Target, myoglobin: MVLSESEWQHLLKLWEKVEVDPSEHGKIVLLRLFHDNPKTLEHFEKFKHLKPDELKHSEDLKKHGNTVFTALGKILKKKGHHEAELKPLALSHATKHKIPIQFLQDFGSAFSHTMAEKHPAECGADTQAAIKKFMDMFCHDMAAGYKEHGFHG

Starting binder, a 79-residue minibinder: GYAAEIYRRPLMIIILEDDLSSARREERELERELRRETDPEERRELREELRAVRRFIRMLRREIRQNERIVRILERMEQ

Predicted complex (target, then binder):
Amino acid sequence: MVLSESEWQHLLKLWEKVEVDPSEHGKIVLLRLFHDNPKTLEHFEKFKHLKPDELKHSEDLKKHGNTVFTALGKILKKKGHHEAELKPLALSHATKHKIPIQFLQDFGSAFSHTMAEKHPAECGADTQAAIKKFMDMFCHDMAAGYKEHGFHG
Amino acid sequence: GYAAEIYRRPLMIIILEDDLSSARREERELERELRRETDPEERRELREELRAVRRFIRMLRREIRQNERIVRILERMEQ
């Protein structure tokens, strides 16, 4: 699956708004992931016993959000040439964290929804379609990496 | 179930409050743009956008209040 140059430019323009505060964007996307898909929270020992107010104020959740969005930003800026960036992610997610592909698909949905709500001007129909194509490519490439490590997730 | 609702409703409130914060920033940006814009057609478009954002803000506030009401009911039933 291949994104056009126009699709990449829509994504990069949206990302300029995100990287003003990747910690806060990452936190909100994770909260929406947990709300929409409660089973995803169970993968996080640090977070799974926290009440919602404790999650809201969790510096560890903000730090994790920043880690996720910093990695995602590096991948996105490679415009599909992200083999070097995805390899360590696929390894860690397959062997250490045991994150199933459904989790990544649910993350993509939470990401897309959050962008549309927080950045409606930048997130028109063309940008939403580009987000979907990018997240589908990411999940597909992660699944391929999973198979290389024997993870059927 | 009651346990899932007691957890998910406050989490939804947190998400809605963040959406509201973002919408209020957009409102302020549109108000600034309208103050600077002199072309009548552009001013008309900015006013339409501002009205849409203000409707969205009102909707978010209603959703927050409704979720808060439900949480209070659930908390009383837990006692």

The binder's first helix lay across a largely helical site. Myoglobin offered nonpolar side chains there (Ile28, Leu31, Phe34, Leu41, Pro52), along with His35 and the charged Glu24, Arg32, Lys56, Glu117 and Lys118. All structures, and every gain, loss or tie below, were computed rather than measured.

## Design 1: M12S, D19Y

Binder Met12 packed on target His35, and Asp19 formed a salt bridge with target Arg32. Given these mutations, the model expected greatly diminished binding. No reliable pose emerged, so neither could be singled out, and the starting binder remained the running best.

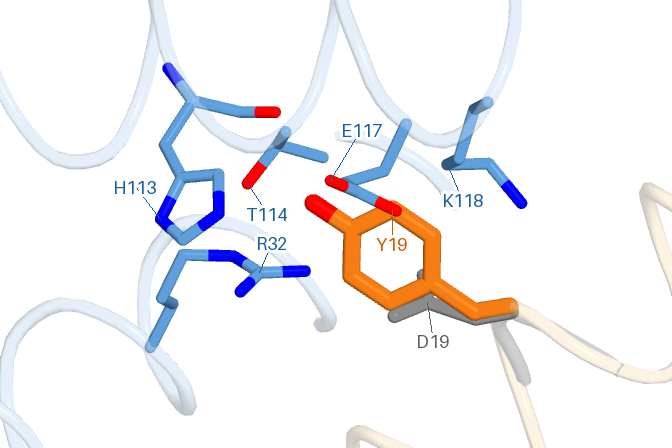
D19Y overlaid on the earlier pose near target Arg32 and Glu117, with the old side chain gray, the new orange and target residues blue. These views use one predicted model apiece and draw its polar contacts as dashes; a bond that most other predictions lack is treated as absent in the text.

## Design 2: Y7W, E26Y, E78A

Binder Tyr7 touched target Leu41, Lys51 and Pro52 and hydrogen-bonded to the Leu50 backbone; Glu26 and Glu78 had no steady contacts. With these mutations applied, predicted binding was greatly enhanced, making this the running best. Trp7 kept the hydrogen bond and traded Lys51 for Phe34, Tyr26 reached target Pro120 and Ala121, and Ala78 stayed clear. Added aromatic packing at both ends of the site probably helped, though no mutation was isolated.

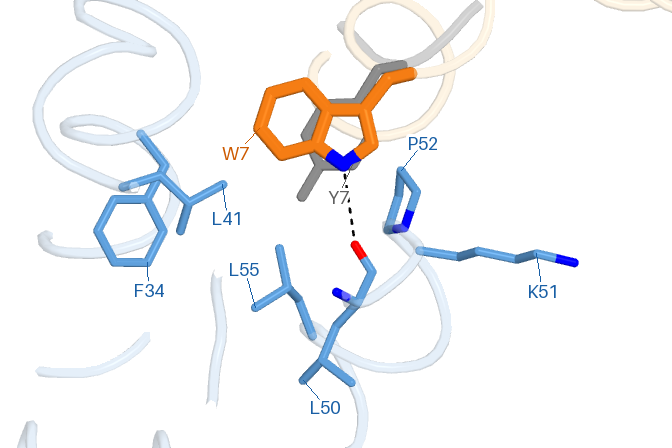
Y7W among target Phe34, Leu41, Leu50 and Pro52.

## Design 3: I15L, E68K

Binder Ile15 rested on target Leu31, Arg32 and His35, while Glu68 made no lasting contact. This variant was predicted to outperform the running best, and replaced it. Leu15 kept the same partners and Lys68 gained none, but binder Arg25 no longer crowded the like-charged target Lys118. That relief, or leucine's greater preference for helices, may have contributed.

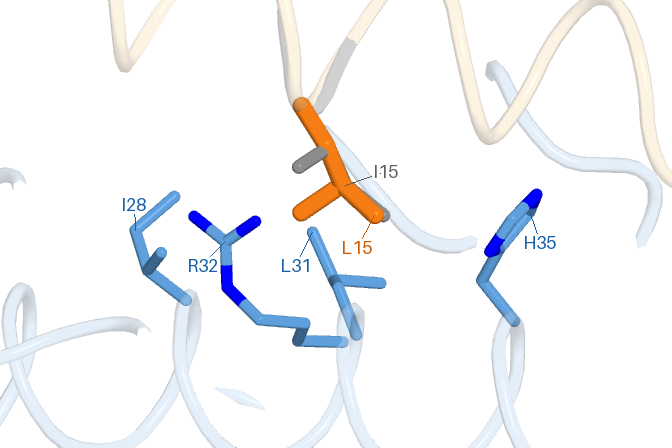
I15L beside target Leu31, Arg32 and His35.

## Design 4: D19R

Binder Asp19 paired with target Arg32 and lay against the like-charged Glu117. Given D19R, the model expected diminished binding, and it was dropped. Arg19 formed a salt bridge with Glu117, but binder Trp7 lost its hydrogen bond and binder Phe56 left Glu117. A long cation near Arg32 may have shifted the binder.

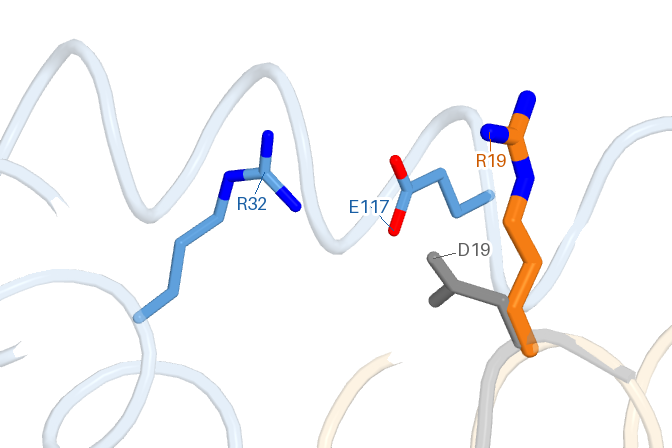
D19R with target Arg32 and Glu117.

## Design 5: R8V, M12E, I14V

Binder Arg8 hydrogen-bonded to the backbone of target His35, Met12 packed on His35, and Ile14 touched target Pro52 and Lys56. With all three mutated, binding was presumably much reduced, and none was kept. Glu12 still met His35, but Val8 only grazed it and Val14 lost Pro52. The valines were probably too short.

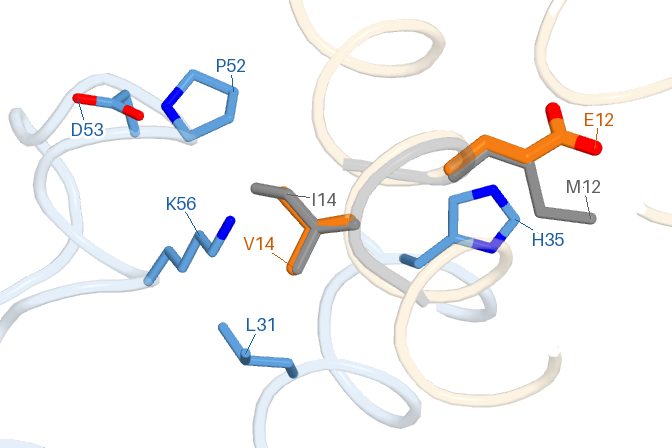
I14V and M12E near target His35, Pro52 and Lys56.

## Design 6: S22R, R25F

Binder Ser22 touched target Lys118, and Arg25 hydrogen-bonded to its backbone. The variant performed far worse than the running best in prediction and was discarded. Without a trustworthy pose, crowding and charge repulsion at Lys118 were only possible explanations.

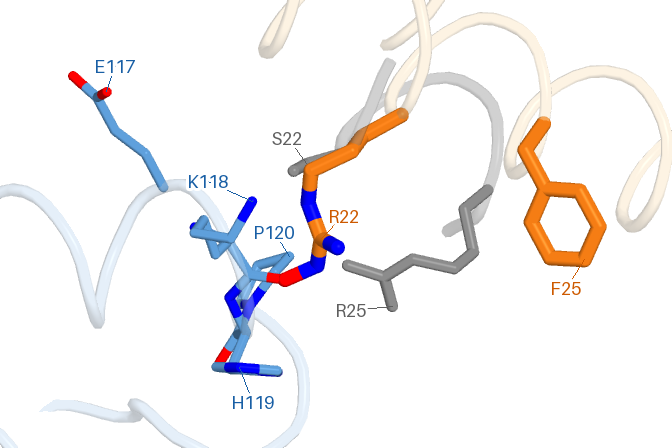
S22R and R25F near target Glu117, Lys118 and Pro120.

## Design 7: D18S, D19R, Y26F

Binder Asp18 touched target Ile28 and formed a salt bridge with Lys118; Asp19 paired with target Arg32, and Tyr26 covered target Pro120 and Ala121. Given this trio, the model expected sharply diminished binding, so the running best stood. Ser18 lost the bridge, Phe26 had no steady contact, and Arg19 again paired with Glu117. Weaker anchoring at this end likely compounded the cost of D19R.

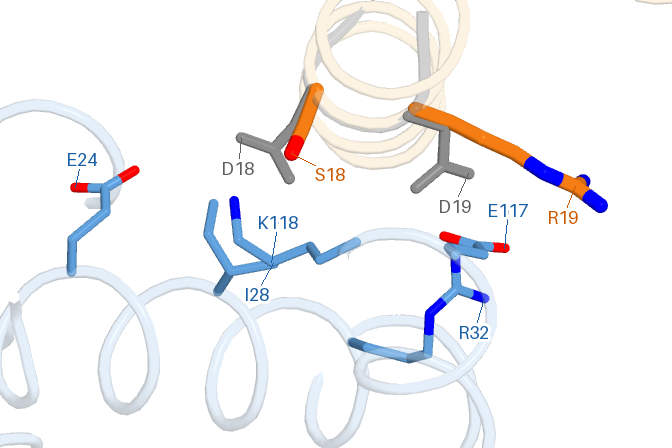
D18S and D19R near target Ile28, Arg32, Glu117 and Lys118.

## Design 8: L11F, D18E, F56V

Binder Leu11 nestled among target Leu31, Phe34, His35 and Pro52; Asp18 paired with target Lys118, and Phe56 touched target Glu117. With these mutations applied, predicted binding fell steeply, and they were dropped. Phe11 added target Leu55, Glu18 kept the bridge, and Val56 lost contact. Binder Trp7 and Arg25 lost their hydrogen bonds, suggesting that added bulk displaced the helix.

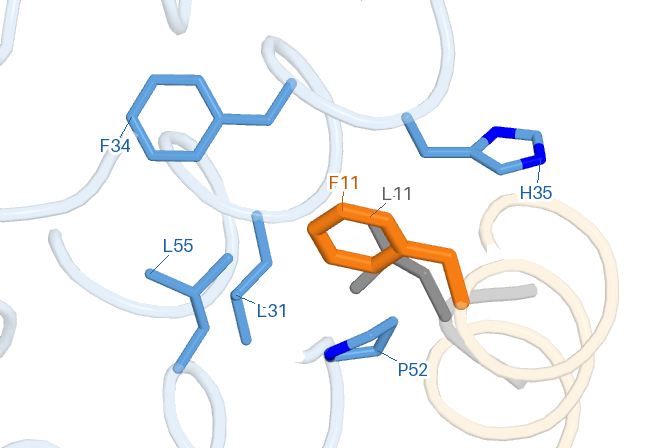
L11F among target Leu31, Phe34, His35, Pro52 and Leu55.

## Design 9: R8Y, P10V, L15Y

Binder Arg8 bonded to target His35, Pro10 touched target Pro52, and Leu15 lay on target Leu31, Arg32 and His35. This variant was predicted to fall far below the running best and was set aside. No dependable pose formed; perhaps two tyrosines overcrowded His35.

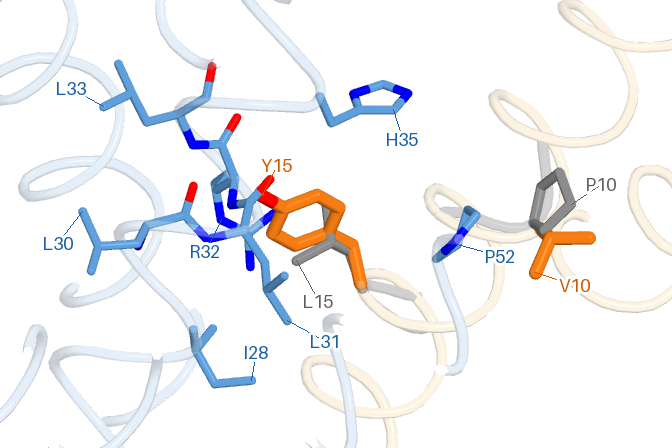
L15Y and P10V overlaid on the earlier pose near target Leu31, Arg32, His35 and Pro52.

## Design 10: R8M, Y26L

Binder Arg8 held the backbone of target His35, and Tyr26 covered target Pro120 and Ala121. Given this pair, the model expected much weaker binding, and neither was kept. The pose was uncertain, but methionine cannot supply arginine's side-chain hydrogen bond, and leucine has less reach than tyrosine.

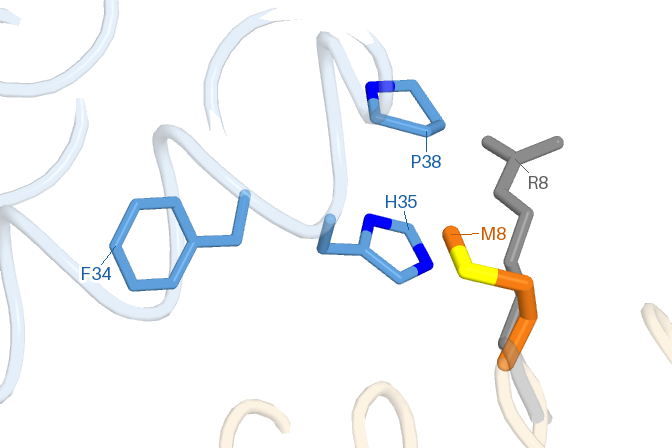
R8M near target Phe34, His35 and Pro38.

## Design 11: D19N, Y26M

Binder Asp19 paired with target Arg32, while Tyr26 packed on target Pro120 and Ala121. With both mutated, binding was presumably greatly reduced, leaving the running best unchanged. Asn19 hydrogen-bonded to target Glu117 instead, Met26 touched only Pro120, and binder Arg25 lost its hydrogen bond. Losing the broad ring plausibly loosened this end.

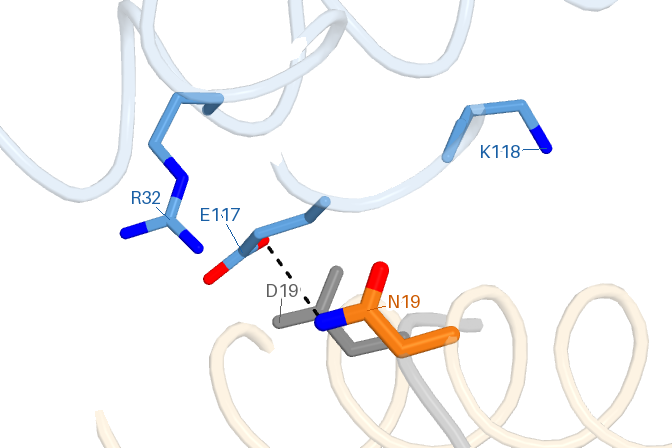
D19N with target Arg32, Glu117 and Lys118.

## Design 12: D19A

Binder Asp19 sat between target Arg32 and Glu117. The D19A variant was predicted to perform on par with the running best and was not adopted. Ala19 still touched Glu117, though binder Phe56 no longer did. Relief from Glu117's repulsion may have offset the lost salt bridge.

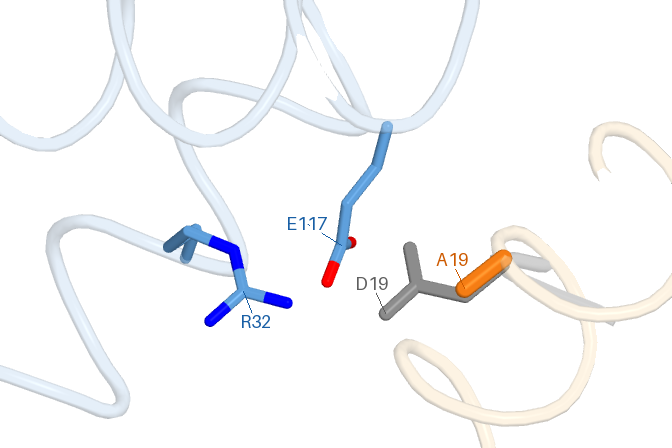
D19A with target Arg32 and Glu117.

## Design 13: R8A

Binder Arg8 donated a hydrogen bond to the backbone of target His35. Given R8A alone, the model expected diminished binding, so arginine stayed. Ala8 scarcely reached His35, suggesting that the long donor side chain mattered.

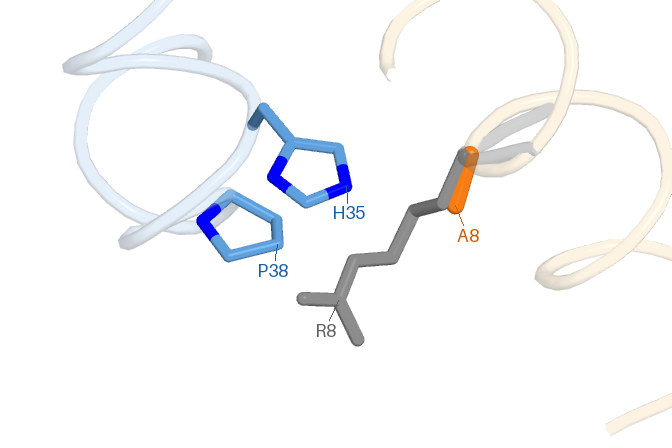
R8A near target His35 and Pro38.

## Design 14: P10E

Binder Pro10 packed on target Pro52. With P10E applied, predicted binding was enhanced, and this became the running best. Glu10 touched the same residue, so contacts did not explain the gain. Proline lacks the backbone NH that helices use, and replacing it may have steadied the helix.

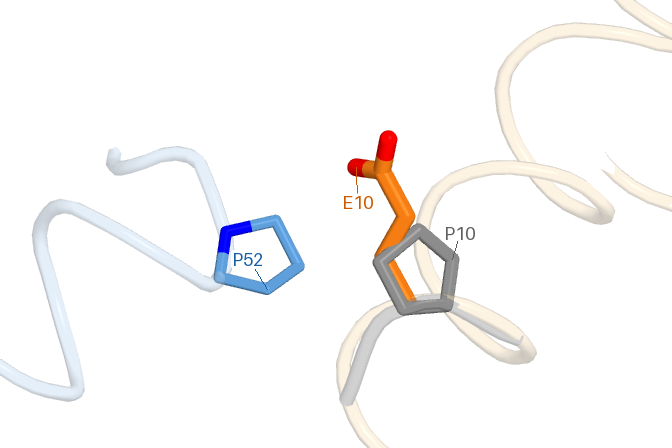
P10E beside target Pro52.

## Design 15: D19A

In the updated running best, binder Asp19 still paired with target Arg32 near Glu117. The variant again performed about level in prediction, and aspartate was retained. Ala19 touched Glu117, and binder Ser22 gained contact with target Lys118. The salt bridge again appeared dispensable.

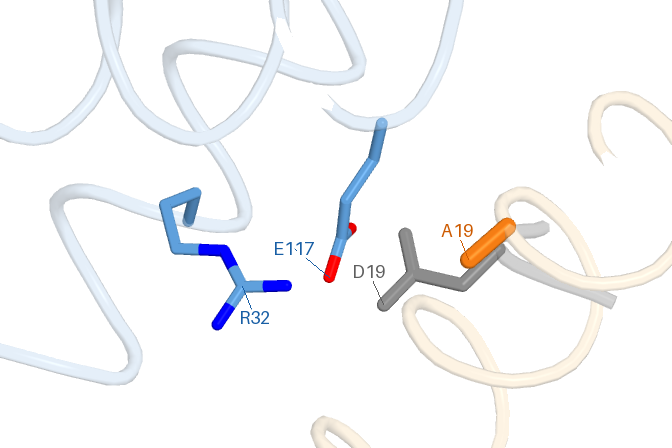
D19A near target Arg32 and Glu117.

## Design 16: E10I, M12T, D19Q

Binder Glu10 touched target Pro52, Met12 packed on target His35, and Asp19 paired with target Arg32. Given these mutations, the model expected diminished binding, and none was carried forward. Ile10 kept Pro52, Thr12 hydrogen-bonded to His35, and Gln19 touched only target Glu117. Isoleucine and threonine branch close to the backbone, which may have weakened the helix.

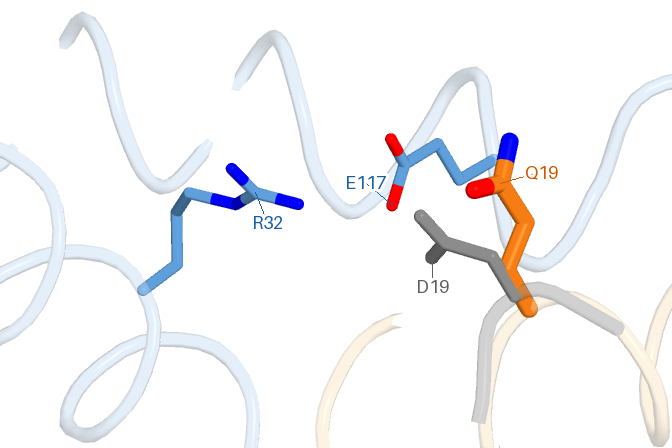
D19Q with target Arg32 and Glu117.

## Design 17: E10Y, D18S, E29D

Binder Glu10 lay on target Pro52, Asp18 engaged target Ile28 and Lys118, and Glu29 brushed target Ala121. With these mutations applied, binding was presumably much reduced, and they were dropped. Tyr10 kept Pro52, Asp29 lost contact, and Ser18 only skimmed its partners. As in design 7, the missing Lys118 salt bridge was a likely contributor.

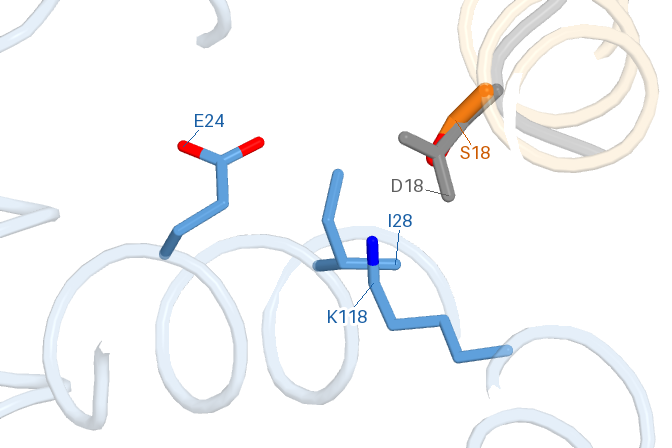
D18S near target Glu24, Ile28 and Lys118.

## What the predictions favored

Design 14 was the best overall, carrying Y7W, P10E, I15L, E26Y, E68K and E78A. It had a confidently modelled interface and far better predicted binding than the start.

Final binder: GYAAEIWRRELMIILLEDDLSSARRYERELERELRRETDPEERRELREELRAVRRFIRMLRREIRQNKRIVRILERMAQ

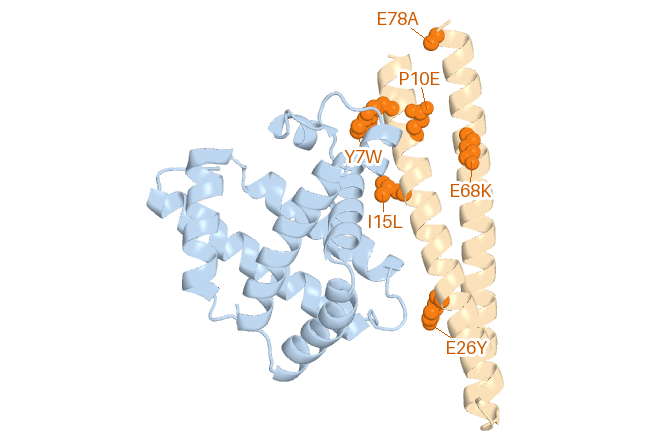
The final complex, with target pale blue, binder pale orange and mutated side chains as orange spheres.

The predictions favored an aliphatic center, with binder Leu11, Met12, Ile14 and Leu15 spread over target Leu31, Phe34, His35 and Pro52. Large aromatics flanked it: Trp7 on target Leu41 and Pro52, and Tyr26 on target Pro120 and Ala121. Position 8 favored arginine, bonded to target His35; position 10 preferred glutamate to proline; and position 18 appeared to need aspartate, paired with target Lys118.

Position 19 accepted aspartate or alanine, but arginine there and alanine at position 8 each lowered predicted binding. The predictions also argued against aromatics at 11 or 15, bulk at 22 and replacing Tyr26, although that evidence came only from combined mutations.